# Designing a nanobody against a viral peptidase

The target is a putative peptidase from a viral metagenome.

Target sequence: MPTDYLSTVDMPLRLSMGRIRSQMQELGYGLLAYCGYRSPQEQARLYRRSRSYAEIVAKMAWYEQHGLSLLAQYLERVGPQAGQIGAHVTQAGPGESWHQYRQAVDAVPVVDSRLCWDYPAVTAAESDAWLMYQTLSGQEGLTWGGAWTVPDACHVQLSFAGSPLDRPYPSAAIAERQIVECAARYGWDD

Starting nanobody, numbered sequentially along the chain: QVQLVESGGGLVQAGASLRLSCAASGSTFDFIIIGMGWYRQAPGKQRELVAAIKAGGSTINYADSVKGRFTISRDRAKNMVYLQMNSLKPEDTAVYYCNFLIQRYRGTGDSWGQGTQVTVSS

All structures and outcomes here are computed predictions of the binding interface, not measurements.

## CDR1 and its neighbours

Here's the takeaway for G35A+L101I: predicted binding deteriorates sharply. In the starting nanobody, G35 in CDR1 grazes the target's A87, while L101 in CDR3 rests against the target's R49 and V89. The variant has no reliable docked structure. An added methyl at 35 or a branch closer to the backbone at 101 could spoil the fit, but the effects can't be separated.

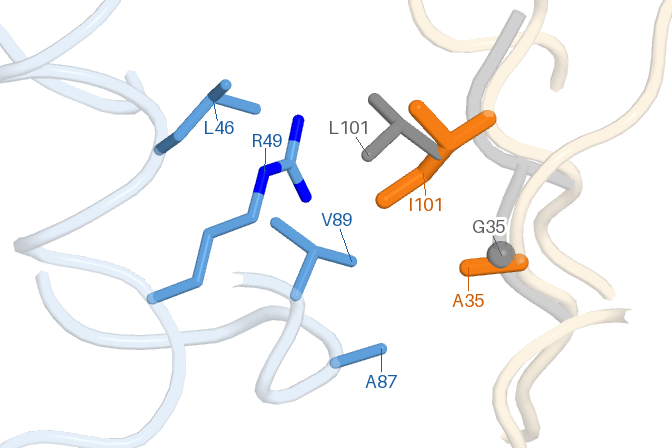
G35A+L101I near the target's L46, R49, A87 and V89, with old side chains in gray, new ones in orange and target residues in blue. Each close-up shows one of several predicted models, with close polar atoms joined by dashes; the text follows the consensus of the predictions, so the two can differ.

The I34V+M36F variant, set against the parent sequence, is predicted to be a weaker binder. The nanobody's I34 leans on the target's Y34, and its M36 just brushes the target's A87. With both changed, the placement becomes uncertain. Valine may fall short of the tyrosine ring, or phenylalanine may be too bulky.

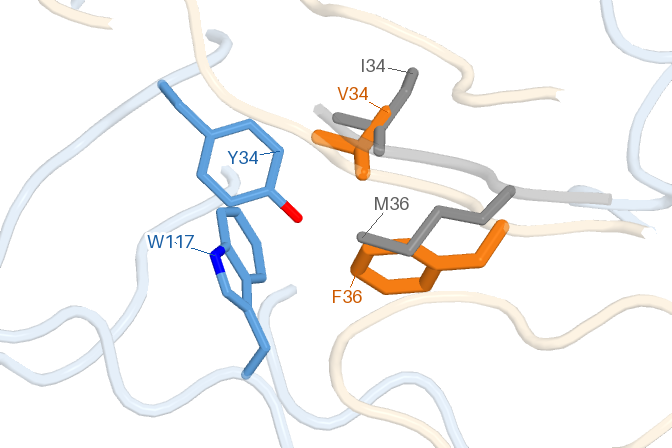
I34V+M36F, shown with the target's Y34 and W117.

Flagging I32V: probably tighter than the parent sequence, according to the prediction. Valine keeps isoleucine's contacts with the target's Y34 and W117, and over in CDR3, R106 gains a contact with the target's W188. Losing a carbon may let the nanobody settle more comfortably against the aromatic rings. I32V is carried forward into the new parent sequence.

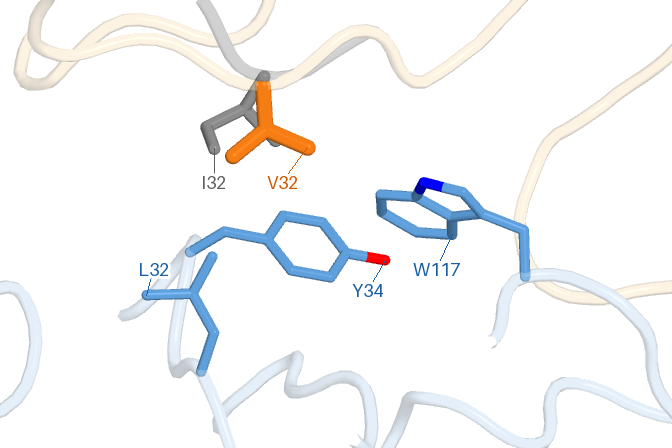
I32V beside the target's L32, Y34 and W117.

With D30L, predicted binding deteriorates. D30 in CDR1 touches the target's T3, whereas leucine finds no lasting partner. CDR3 also loses the contacts between its R106 and the target's W188, and between its T108 side chain and the target's E42. A greasy residue seems to offer little here, and the substitution is dropped.

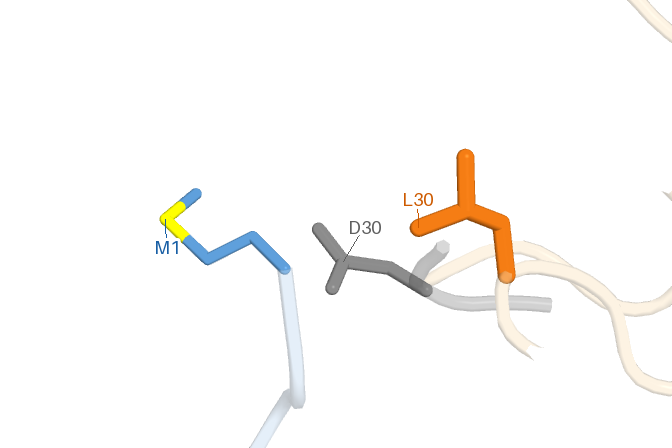
D30L with the target's M1, the old binder overlaid on the new pose.

## The surfaces around the target's R49 and W117

The L101F variant is expected to bind much more weakly than the parent sequence. The nanobody's leucine lies against the target's R49 and V89, and with phenylalanine there is no trustworthy pose. Both residues are hydrophobic, so the likely problem is shape: a broad, rigid ring may not fit where leucine does.

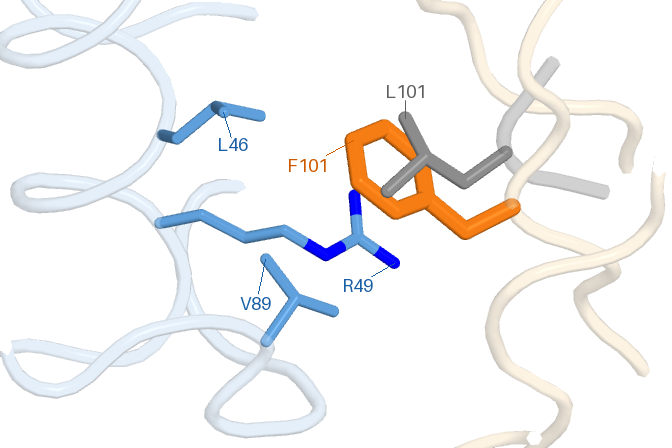
L101F among the target's L46, R49 and V89.

Flagging G56S+L101I: probably far looser than the parent sequence in the model. G56 in CDR2 makes a backbone-to-backbone hydrogen bond with the target's W117, and L101 contacts the target's R49 and V89. This variant also fails to dock convincingly. L101I has now appeared in two such variants, which makes it a suspect, though serine could contribute as well.

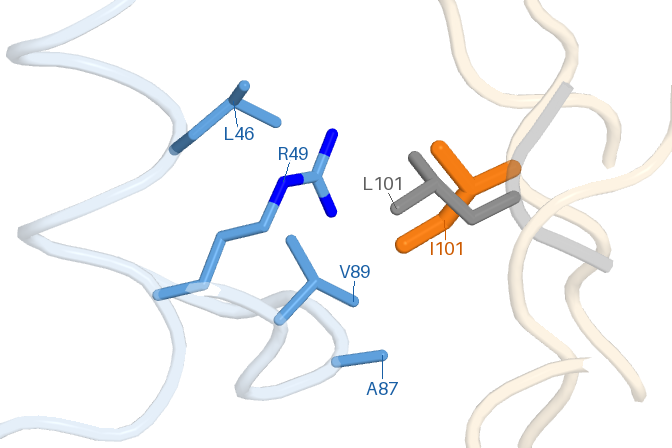
L101I with the target's L46, R49, A87 and V89.

Here's the takeaway for G56P+Y105P: predicted binding holds steady. Proline at 56 has no backbone NH to donate, and the hydrogen bond gives way to nonpolar contacts with the target's W117 and C154. In CDR3, Y105 lies against the target's Y5 and T8 and hydrogen-bonds to Y5 through its backbone. Proline there touches the target's T3 and Y5 but loses that bond.

The pose shifts, bringing the nanobody's I33 and M36 onto the target's W117, while its V32 leaves that ring and its R106 leaves the target's W188. Gains and losses may cancel, and the parent sequence stays unchanged.

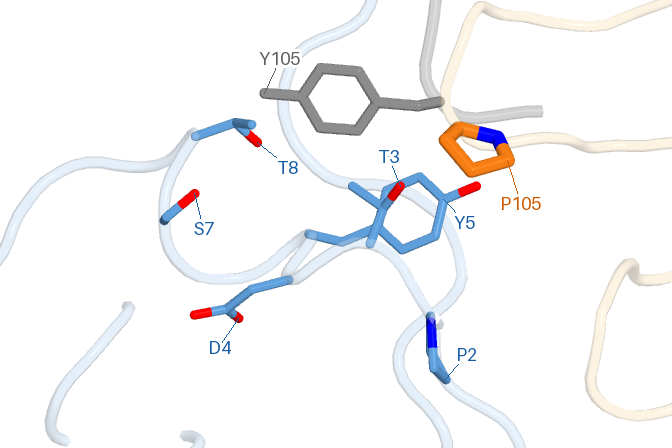
Y105P alongside the target's P2, T3, D4, Y5, S7 and T8.

The A55M+G56P variant, set against the parent sequence, is predicted to be a much stronger binder. Methionine keeps alanine's contact with the target's W117, offering a longer, flexible side chain that suits an aromatic face. Proline again trades glycine's hydrogen bond for contacts with the target's W117 and C154. Nearby, the nanobody's S58 gains a hydrogen bond to the target's D118, although its L101 slips off the target's V89.

A stiffer CDR2 with more hydrophobic surface is a plausible explanation, but neither substitution is tested alone. Both join V32 in the parent sequence.

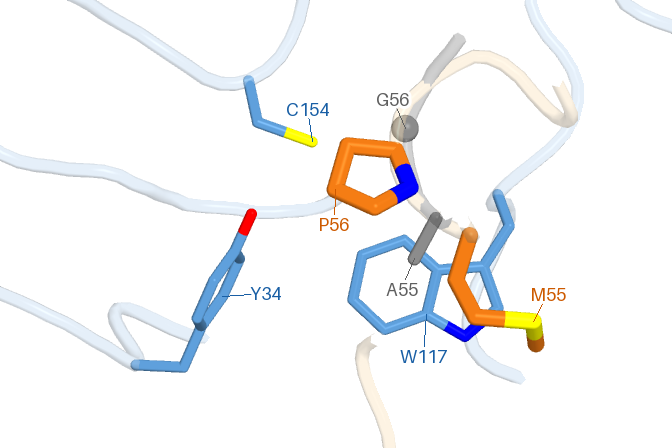
A55M+G56P with the target's Y34, W117 and C154.

Flagging I34F+K54E: computed to be far looser than the parent sequence. The nanobody's I34 sits against the target's Y34, while its K54 now only skims the target's H88 and V89. No dependable complex emerges. The larger ring may crowd the tyrosine, and reversing the charge at 54 may be awkward near the target's D152, the lysine's salt-bridge partner in the starting design.

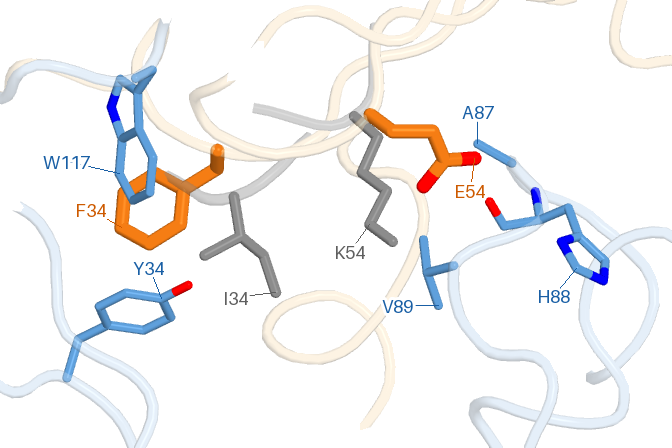
I34F+K54E overlaid on the earlier design's pose, with the target's Y34, A87, H88, V89 and W117.

For P56W, predicted binding deteriorates badly. Tryptophan reaches beyond proline's partners, the target's W117 and C154, to Y119, W130, D152 and A153. However, the nanobody's G57 loses its backbone hydrogen bond to W117, and its S58 loses the bond to D118. Its R76 also leaves the target's V122 for W117, while its L101 regains V89. The big ring seems to buy extra contact at the cost of the loop's hydrogen bonds, so proline stays.

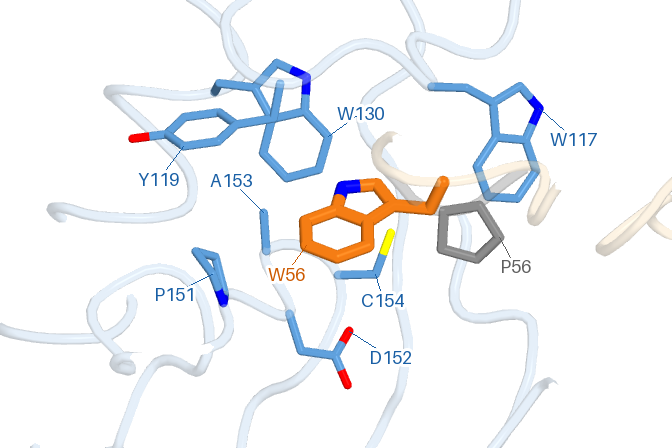
P56W among the target's W117, Y119, W130, P151, D152, A153 and C154.

## Charged side chains in CDR3 and CDR2

The N99R+R106S variant is predicted to bind more weakly than the parent sequence. The nanobody's N99 lightly touches the target's R49, so arginine puts two positive charges close together. Serine at 106 gives up arginine's glancing contacts with the target's Y186 and D190. The nanobody's P56, L101 and W112 also lose their hold on the target's C154, R49 and I85, respectively. Repulsion is a reasonable guess, though the serine may share responsibility.

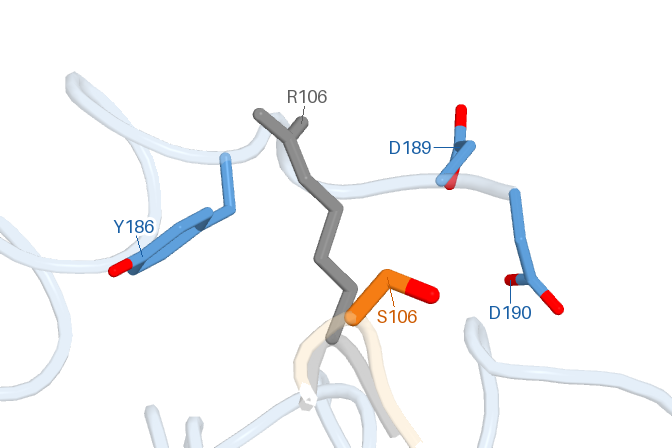
R106S near the target's Y186, D189 and D190.

Flagging L101D: probably much looser than the parent sequence, going by the model. Aspartate turns leucine's nonpolar contact with the target's R49 into a salt bridge, and the nanobody's K54 forms another with the target's D152. But the pose moves: the nanobody's I34 and Q103 both leave the target's Y34, and its S58 loses the bond to D118. The new charge pairs apparently can't repay those losses.

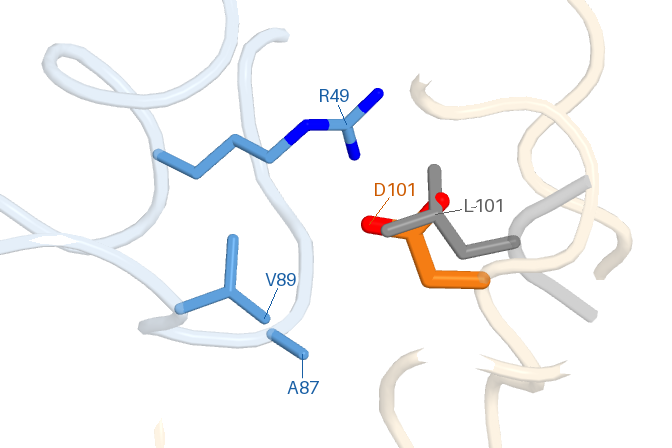
L101D with the target's R49, A87 and V89.

Here's the takeaway for S58D+Y105A: predicted binding falls steeply. Aspartate at 58 replaces a hydrogen bond to the target's D118 with a close encounter between negative charges. Alanine at 105 keeps the backbone bond and contact with the target's Y5 but no longer reaches T8. The nanobody's W112 also comes away from the target's I85. Charge repulsion and the missing ring could both matter.

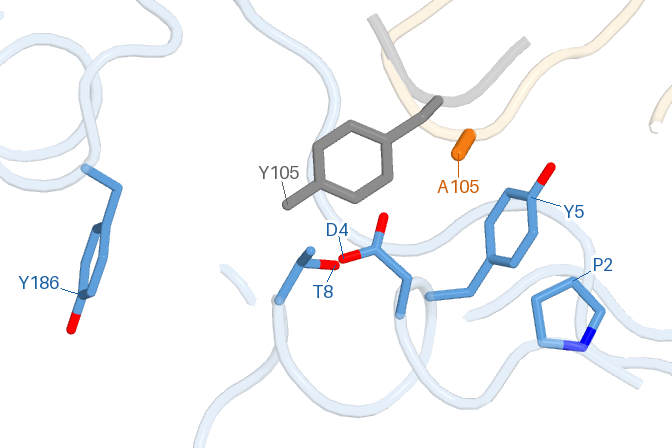
Y105A beside the target's P2, D4, Y5, T8 and Y186.

## CDR1 and CDR2 at the aromatic patch

The I34F variant, set against the parent sequence, is expected to be a far weaker binder. Isoleucine's contact with the target's Y34 gives way to a complex that can't be placed with confidence. This substitution is therefore enough to upset the prediction without K54E, probably because the space suits an aliphatic side chain better than a ring.

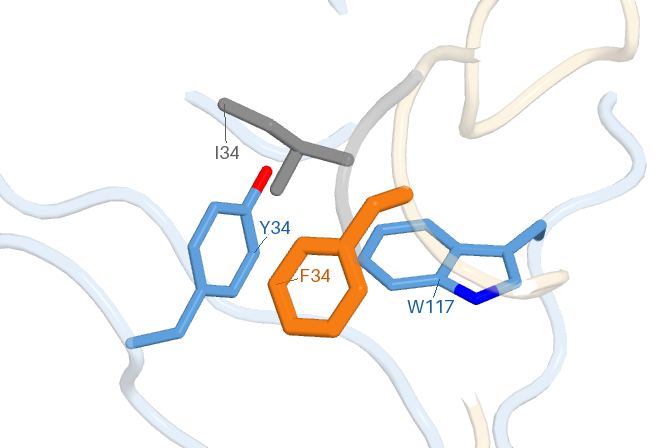
I34F overlaid on the earlier design's pose, with the target's Y34 and W117.

Flagging D30M+G57L: modelled as much looser than the parent sequence. By now the nanobody's D30 has no persistent target contact, and methionine adds none. Leucine at 57 reaches the target's Y119 and P151 but loses glycine's backbone hydrogen bond to W117. Elsewhere, the nanobody's L101 regains the target's V89 and its Y105 loses T8. Glycine's backbone freedom may be what allows that bond, although G57L isn't tested alone.

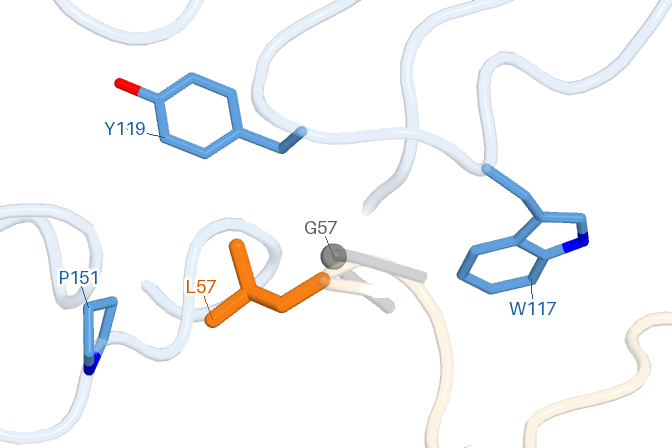
G57L with the target's W117, Y119 and P151.

## The whole interface

The best design carries I32V+A55M+G56P. It has a confidently modelled interface and is predicted to bind far better than the starting nanobody.

Final sequence: QVQLVESGGGLVQAGASLRLSCAASGSTFDFVIIGMGWYRQAPGKQRELVAAIKMPGSTINYADSVKGRFTISRDRAKNMVYLQMNSLKPEDTAVYYCNFLIQRYRGTGDSWGQGTQVTVSS

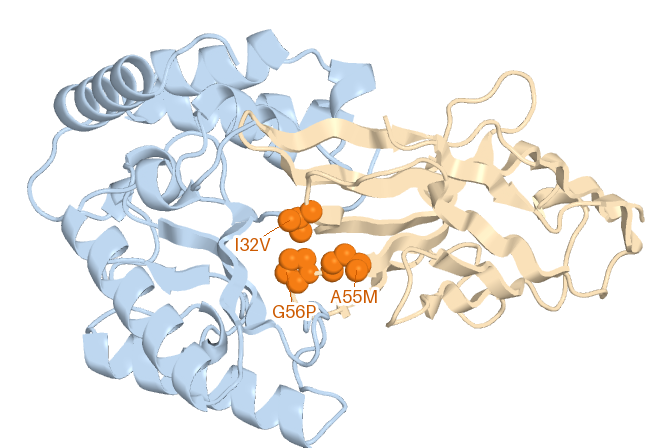
The final complex, with the target in pale blue, the nanobody in pale orange and side chains that differ from the start as orange spheres.

The predictions favor a closely fitted hydrophobic surface over the target's Y34 and W117: on the nanobody, valine at 32, isoleucine at 34, and methionine with proline at 55 and 56. Beside them, the favored design keeps G57 for its backbone bond to the target's W117 and a neutral hydrogen-bonding S58 for D118. Framework arginines 74 and 76, never varied here, form salt bridges to the target's D118, with 76 also reaching E126.

In CDR3, the predictions favor leucine at 101 against the target's R49, and the best design retains Y105 against the target's Y5 and T8. Other supporting contacts go untested: the nanobody's Q103 on the target's Y34 and C35, its T108 hydrogen-bonded to E42, its D110 paired with R49, and its Y39 and W112 on I85.

The predictions argue against large rings at nanobody positions 34, 56 and 101, aspartate at 101 and leucine at 30. Less certainly, because these come with other substitutions, they disfavor a bulky residue at 57 and like charges beside the target's R49 or D118. Throughout, they favor side chains that fit the existing pose and preserve the hydrogen bonds around them.